Engineer: The target is a Cyanovirin-N domain-containing protein from Pyricularia: MKLLHLTLTTAASLSATVQACAHFWGYITHSPIMGDTMDAGSEMVDDGRVVCSNSWSLRLEGDRFIYGCLPGYSLSVAKNGRDARYHAHGDDYTFGLGARSEKYCCIGACDDKGVKISCTDYSWDHWEFC

The starting minibinder is: MKKRIKVEIKKVGGYLIVRTERRFYFFSLSNPNLLEELEELLKYYEERGDYEQAELIRQIIEALR

Co-folded model of the target and the binder:
């Protein structure tokens, strides 16, 4: 009886509320010559609000890119796009990004006759808390 | 000889950080061959006619000197 009452109350309370999704996308390139790179315009959008953006600030510390964020938020991503570390709403989160990894010729001819320098791209378009 | 591109360059945490409209680049300042590598890359892009990348590299080299 009390468990049923509690369950019905919880379900009724949640039915009117849309839980926020966080959306985080990015594109990293690792190059032996050009170094580590990240495309501009990488953002964390939490519940429809941009809370972190590399347009505000981007730094590299050890193996992680560190984003500029609004007060109360922090965001970093591994140089290979493997995971994000995100602080929001008083809590810390770590989640995988499912980044696609692709190698390509970034200097020289991309056939067997040229000098090839291999770069690796990591790209993600990730939704969390959905 | 070529138009300047809009770029922001600063040194932070052992890196030369280069920001263009499209991308951030991070070059390790602990690389003793960095300037020589950039000069080879400049020659490569000039020879291929990629003058936008060549100009980016020239501006980076200027910032290191």
């Amino acid at each position: 009886m009390k468990l049923l009452h509690l369950t019905l109350t919880t379900a009724a309370s949640l039915s009117a509320t849309v839980q926020a999704c966080a959306h985080f996308w990015g594109y990293i390139t690792h190059s032996p010559i050009m170094g580590d790179t990240m495309d501009a315009g990488s953002e964390m959008v939490d519940d429809g609000r941009v809370v972190c953006s590399n347009s505000w600030s981007l730094r590299l510390e050890g193996d992680r890119f560190i984003y500029g964020c609004l007060p109360g938020y922090s965001l970093s991503v591994a140089k290979n796009g493997r995971d994000a570390r995100y602080h929001a709403h008083g809590d810390d989160y770590t989640f995988g990004l499912g980044a696609r990894s692709e190698k390509y010729c970034c200097i020289g001819a991309c056939d067997d006759k040229g000098v090839k320098i291999s770069c690796t791209d990591y790209s993600w378009d990730h939704w969390e808390f959905c | 000889m070529k138009k300047r591109i809009k770029v922001e360059i600063k040194k932070v945490g052992g890196y030369l950080i280069v920001r263009t409209e499209r991308r951030f680049y991070f070059f390790s300042l602990s690389n003793p061959n960095l300037l020589e590598e950039l000069e080879e890359l400049l020659k490569y892009y000039e020879e291929r006619g990629d003058y936008e990348q060549a100009e980016l590299i020239r501006q980076i080299i200027e910032a290191l000197r």

Analyst: All structures and outcomes here are model predictions, untested by experiment.

Engineer: The first mutant is R22K+F24I. The binder's loop residue Arg22 and strand residue Phe24 hydrogen-bond, backbone to backbone, with target Ala40 and Met38, respectively. Phe24 also rests against target Ala40, Asn54 and Leu58.

Analyst: It outperforms the start in silico and becomes the current lead. Both bonds persist, Ile24 keeps the Asn54 and Leu58 contacts, and binder Arg19 shifts its hydrogen bond from target Ser55 to Asn54. Branched isoleucine may suit the strand, though neither substitution is isolated.

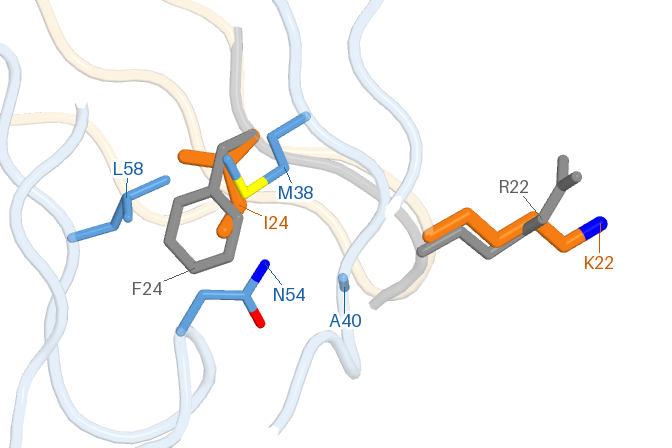
F24I and R22K near target Met38, Ala40, Asn54 and Leu58, with old side chains gray, new ones orange and target residues blue. Here and below, any dashes link polar atoms that lie close in one sampled model; only those that persist from model to model count as bonds in the text.

Engineer: What about Y15W+R19T+I24D? Tyr15 touches target Leu60, while Arg19 and Ile24 meet target Asn54.

Analyst: It underperforms badly, with no reliable placement on the target. Putting aspartate's charge beside the target's hydrophobic Leu58 is one plausible cause.

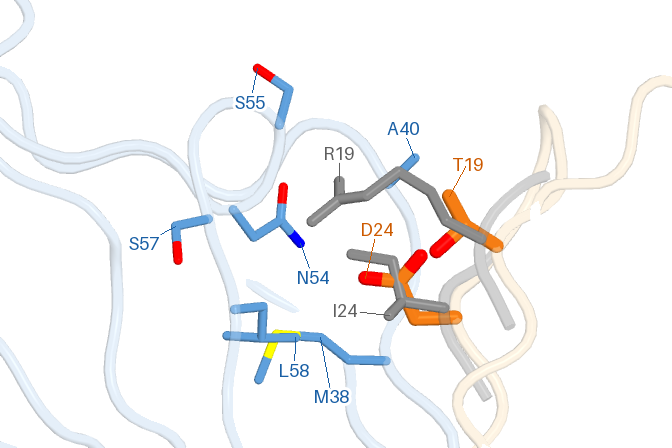
I24D and R19T with target Met38, Asn54 and Leu58.

Engineer: And R19K+F26Y? Arg19 bonds to the target's Asn54 backbone. Phe26, on the third strand, bonds to target Asp36 and nestles against Leu58, Arg59, Leu60 and Phe65.

Analyst: The modelled interface deteriorates sharply, and the pose is uncertain. That largely nonpolar patch may not accommodate tyrosine's hydroxyl.

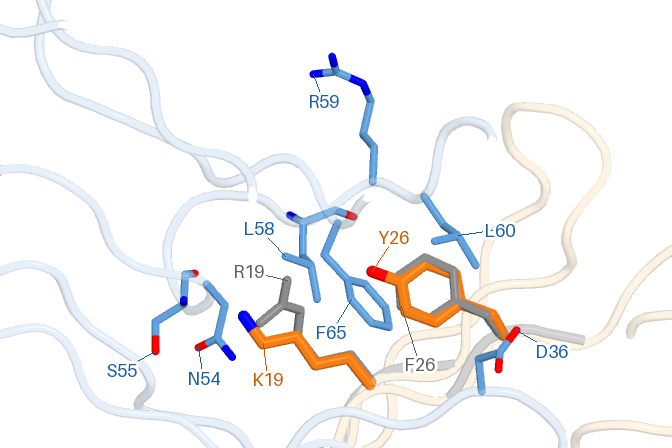
F26Y and R19K, laid onto the earlier design's pose, near target Asn54, Leu58, Leu60 and Phe65.

Engineer: R19K+R48K pairs the same substitution with one at Arg48, a helix residue without steady target contact.

Analyst: This underperforms the current lead. Lys19 reaches target Ser55 instead of Asn54, and Lys48 makes no lasting contact. That points toward position 19, where arginine's longer, branched tip may bond better.

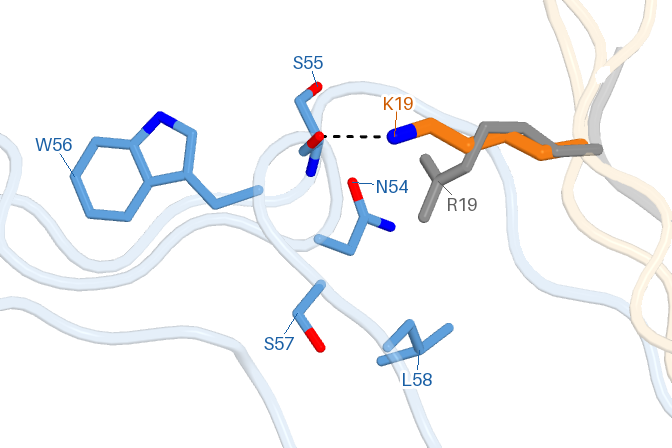
R19K beside target Asn54 and Ser55.

Engineer: How does R19K+R23Y fare? Besides Arg19's bond to target Asn54, it involves Arg23, which forms a salt bridge with target Asp39.

Analyst: The modelled interface deteriorates. Lys19 again turns to Ser55, and Tyr23 lies against target Thr37 and Asp39 with no charge to pair. Either could contribute.

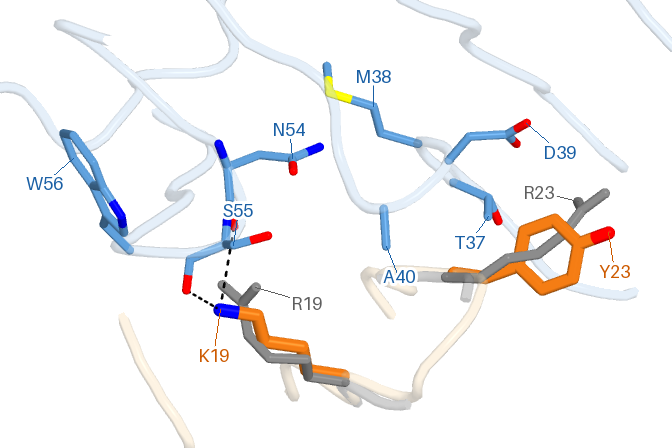
R23Y and R19K near target Thr37, Asp39, Asn54 and Ser55.

Engineer: Take V12E+R23K. Val12, on the first strand, grazes target Arg59, and Arg23 pairs with target Asp39.

Analyst: The modelled interface improves, making this the current lead. Lys23 keeps the salt bridge and also leans on target Thr37. Glu12 still only grazes Arg59, though their opposite charges might help.

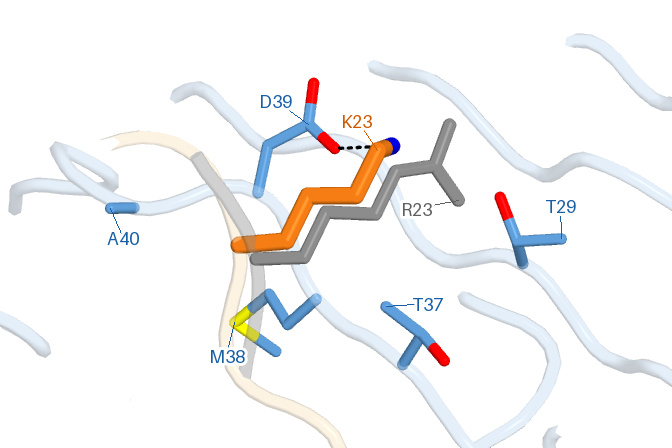
R23K with target Thr37 and Asp39.

Engineer: What happens with E12Q+I24M+L41K? Glu12 skims target Arg59, Ile24 contacts target Asn54 and Leu58, and Leu41, on the first helix, sits against target Met34 and Ile107.

Analyst: It underperforms by a wide margin. Gln12 settles against Arg59 and Met24 keeps isoleucine's contacts, but Lys41 leaves both hydrophobic partners for target Ile33. Binder Phe26 and Tyr44 lose their hydrogen bonds to the target. The charge at 41 may disturb the fit.

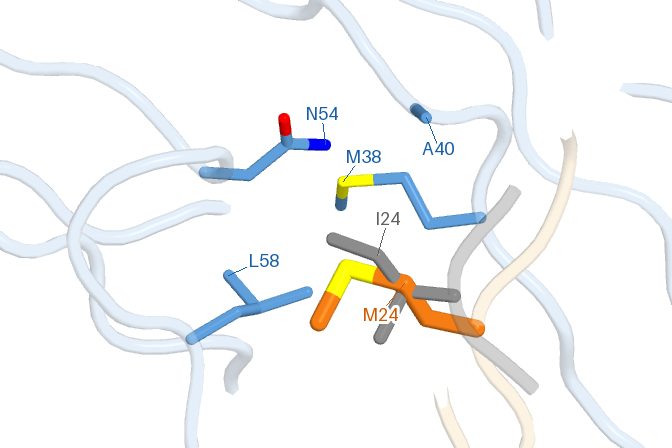
I24M near target Met38, Asn54 and Leu58.

Engineer: Consider F27L+I60M+R65Q. Phe27 touches target Met34, while Ile60, on the second helix, and terminal Arg65 have no steady target contact.

Analyst: It outperforms the current lead in silico and replaces it. Leu27 stays on Met34 and Met60 joins it. Fuller hydrophobic enclosure of that methionine is a plausible joint effect, with Gln65 remaining uninvolved.

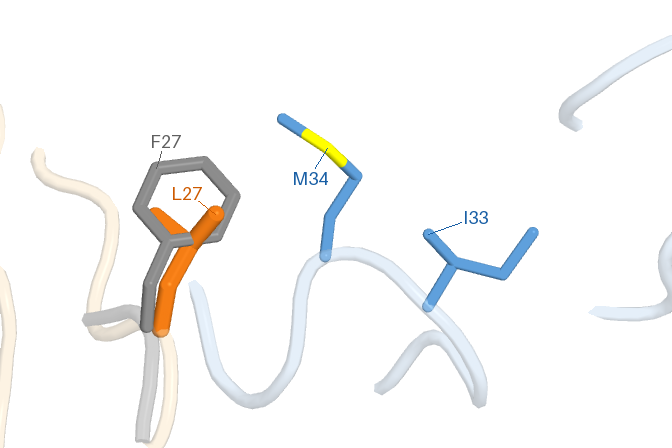
F27L beside target Ile33 and Met34.

Engineer: And K23Y+F26W? Lys23 pairs with target Asp39, and Phe26 occupies the target's Leu58, Leu60 and Phe65 patch.

Analyst: The modelled interface deteriorates severely, leaving no dependable pose. Tyrosine cannot form the salt bridge, and tryptophan may be too bulky.

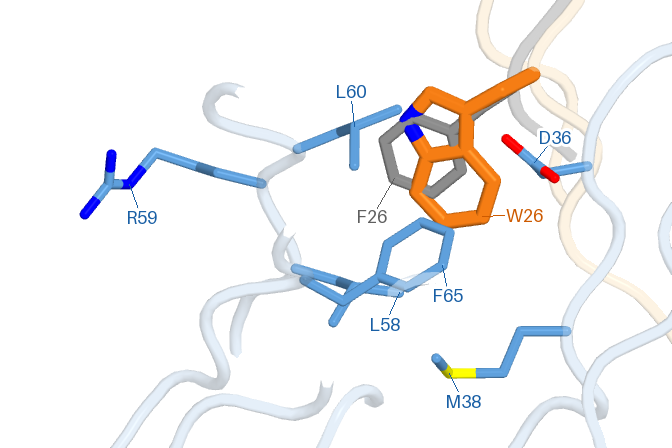
F26W with target Leu58, Leu60 and Phe65.

Engineer: In I24L+Y25D+L41K, Ile24 starts against target Asn54 and Leu58, Tyr25 against Met34 and Thr37, and Leu41 against Met34 and Ile107.

Analyst: It underperforms heavily, and its placement is unresolved. Introducing charges around the target's Met34 is probably costly, so this says little about Leu24.

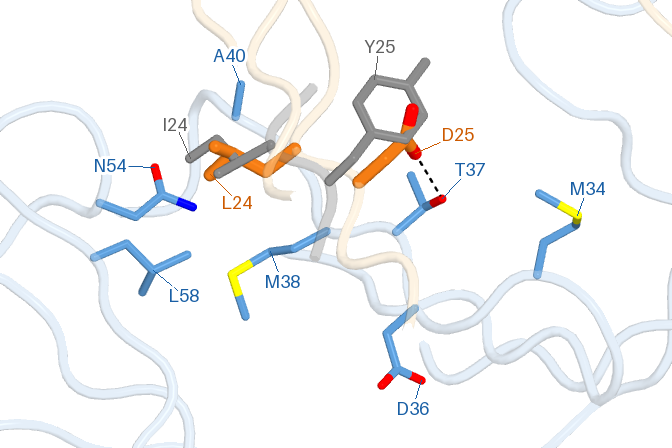
I24L and Y25D near target Met34, Thr37, Asn54 and Leu58.

Engineer: What of R19K+Y44I? Arg19 bonds to target Asn54, and Tyr44, on the first helix, lies against target Gly108 and bonds to its backbone.

Analyst: This mutant underperforms. Ile44 touches target Ile107 and Val115 but has no hydroxyl to offer Gly108. Lys19 also moves to Ser55, so the cost cannot be apportioned.

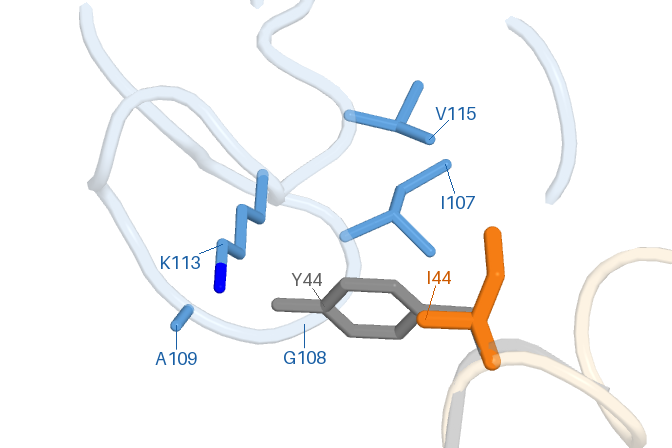
Y44I with target Ile107, Gly108 and Val115.

Engineer: How about Y15A+K22R+E37D? These residues contact target Leu60, Ala40 and Ile33, respectively.

Analyst: It ties in silico, so the current lead stays. Arg22 and Asp37 keep their partners, Ala15 loses Leu60, and binder Tyr44 loses its Gly108 bond. Those lost contacts appear dispensable here.

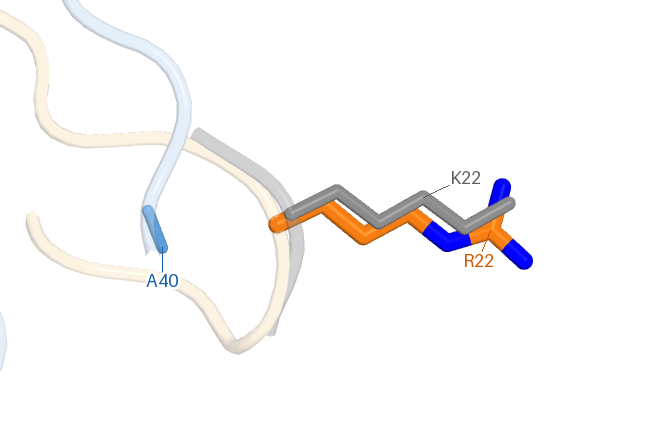
K22R beside target Ala40.

Engineer: Now E21S+L38N+L41I. Glu21 brushes target Ala40, Leu38 brushes target Met34, and Leu41 contacts both Met34 and Ile107.

Analyst: The modelled interface deteriorates greatly. Ser21 and Asn38 remain marginal, while Ile41 and binder Ile57 both lose Met34. Loosened packing around that methionine seems a likely reason.

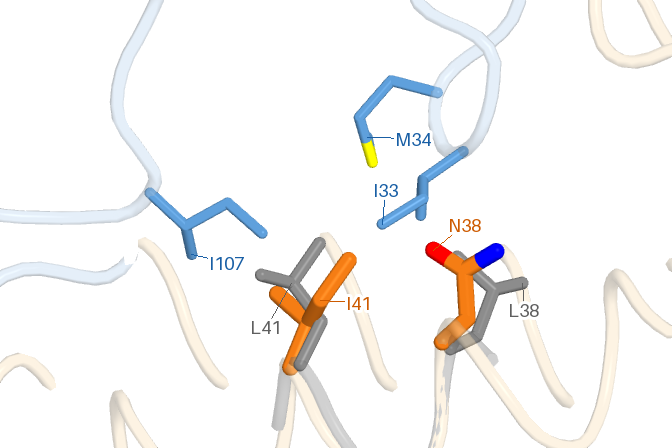
L41I and L38N near target Ile33, Met34 and Ile107.

Engineer: What does F26V+L38Y+Y44T do? Phe26 covers the target's Leu58 patch, Leu38 skims target Met34, and Tyr44 bonds to target Gly108.

Analyst: It falls far below the current lead in silico. Val26 loses Leu58 and Arg59, Tyr38 makes only glancing contact, and Thr44 trades Gly108 for target Ile107. Binder Leu27 and Leu41 also leave Met34. Valine may underfill its site, among other costs.

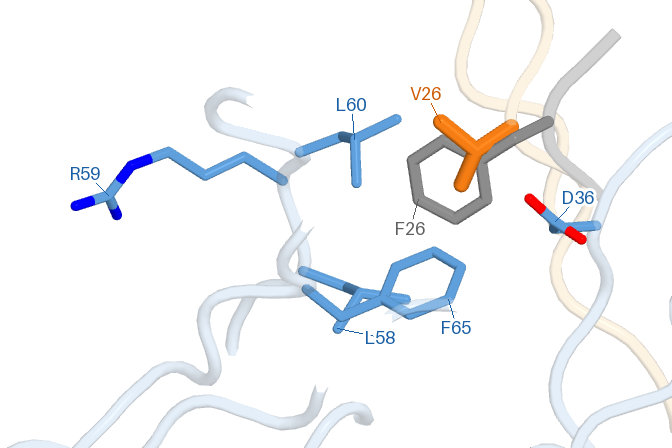
F26V with target Leu58, Arg59, Leu60 and Phe65.

Engineer: And L41F+M60F? Both original residues touch target Met34, and Leu41 also touches target Ile107.

Analyst: The modelled interface deteriorates. Phe60 retains Met34, but Phe41 shifts to target Ile33 and Ile117. Hydrophobicity alone seems insufficient, suggesting that leucine's shape matters.

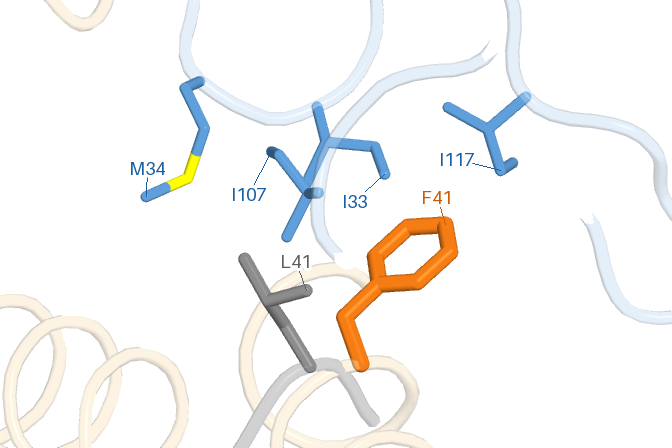
L41F near target Ile33, Met34, Ile107 and Ile117.

Engineer: In K2P+R19K+S28K, only Arg19 has a steady partner, target Asn54.

Analyst: It underperforms. Pro2 and Lys28 stay out of steady contact, while Lys19 bonds to target Ser55. The recurring pattern implicates Lys19, although effects on the binder's fold remain possible.

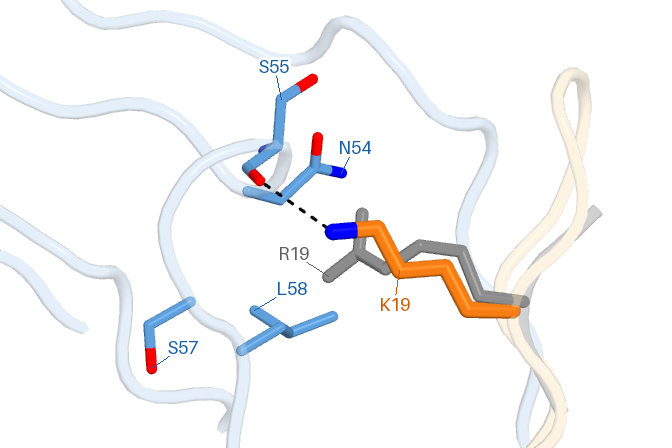
R19K with target Asn54 and Ser55.

Engineer: What about F26I+E37A? Phe26 spans target Leu58, Arg59, Leu60 and Phe65, and Glu37, on the first helix, touches target Ile33.

Analyst: The modelled interface deteriorates steeply. Ile26 loses only Arg59, and Ala37 lets go of Ile33. These modest changes hardly explain the drop, though isoleucine may fit less well than a flat ring.

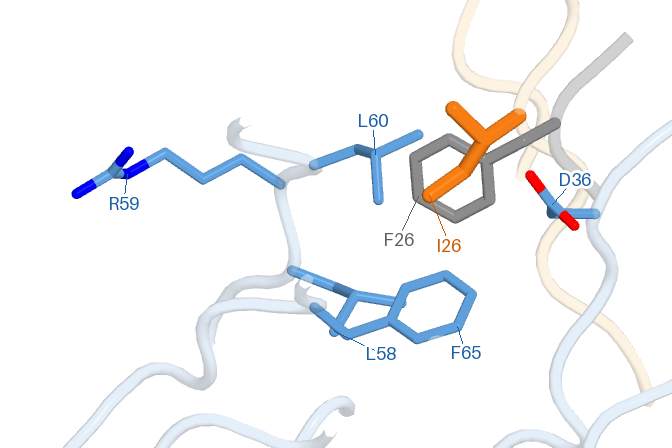
F26I beside target Leu58, Arg59, Leu60 and Phe65.

Engineer: And R19Y+F26L, replacing the arginine on target Asn54 and the phenylalanine on the target's Leu58 patch?

Analyst: It underperforms drastically. Tyr19 bonds to the Leu58 backbone instead, and Leu26 keeps target Leu60 and Phe65 but misses Leu58 and Arg59. Leucine probably lacks the ring's reach.

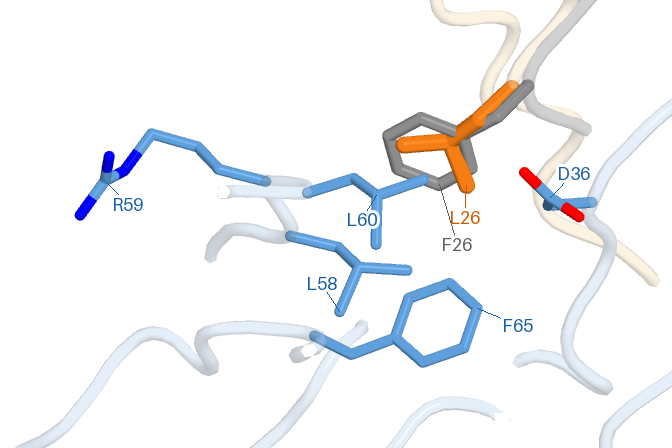
F26L near target Leu58, Arg59, Leu60 and Phe65.

Engineer: How does I24Y+F26H+Y44D compare? Ile24 touches target Asn54 and Leu58, Phe26 fills the neighboring patch, and Tyr44 holds target Gly108.

Analyst: The modelled interface deteriorates. Tyr24 adds target Ala40 and Ser55. His26 gains a bond to the target's Asp36 backbone but loses Leu58 and Arg59, and Asp44 merely grazes target Lys116. The gains may partly offset the lost packing.

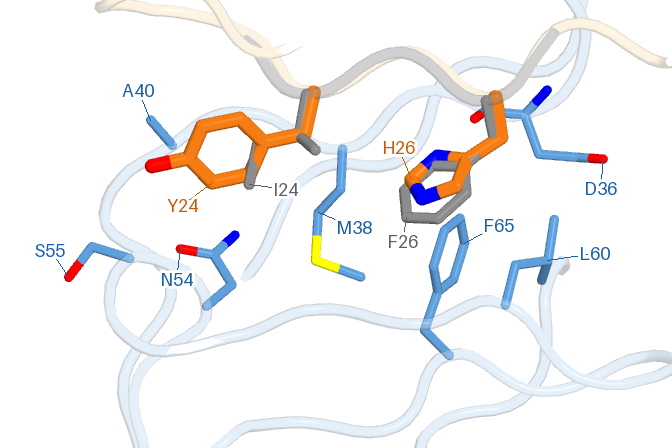
F26H and I24Y with target Asp36, Ala40, Ser55, Leu60 and Phe65.

Engineer: Which design is best overall?

Analyst: The one carrying V12E+R22K+R23K+F24I+F27L+I60M+R65Q, which far outperforms the start in silico and has a confidently predicted interface: MKKRIKVEIKKEGGYLIVRTEKKIYFLSLSNPNLLEELEELLKYYEERGDYEQAELIRQMIEALQ

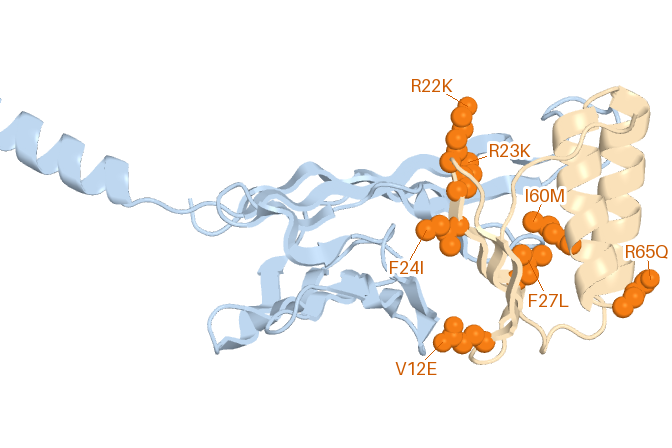
The final complex, with the target pale blue, the binder pale orange and side chains that differ from the start as orange spheres.

Engineer: What does this target want from a binder?

Analyst: The predictions favor backbone pairing of binder positions 22, 24 and 26 with target Ala40, Met38 and Asp36. Along that strand, they favor phenylalanine at 26 against target Leu58, Leu60 and Phe65, a hydrophobic residue such as isoleucine at 24, and a positive charge at 23 facing target Asp39. Target Met34 is best surrounded by binder Tyr25, Leu27, Leu41, Ile57 and Met60. At the edges, binder Arg19 is preferred near target Asn54, and Tyr44 against target Gly108, while positions 15 and 22 appear more tolerant.

Since substitutions always come in groups, individual effects remain inferences. Still, the predictions argue against replacing Phe26 or Leu41, using lysine at 19, removing the charge at 23, or placing charges at 24, 25 or 41.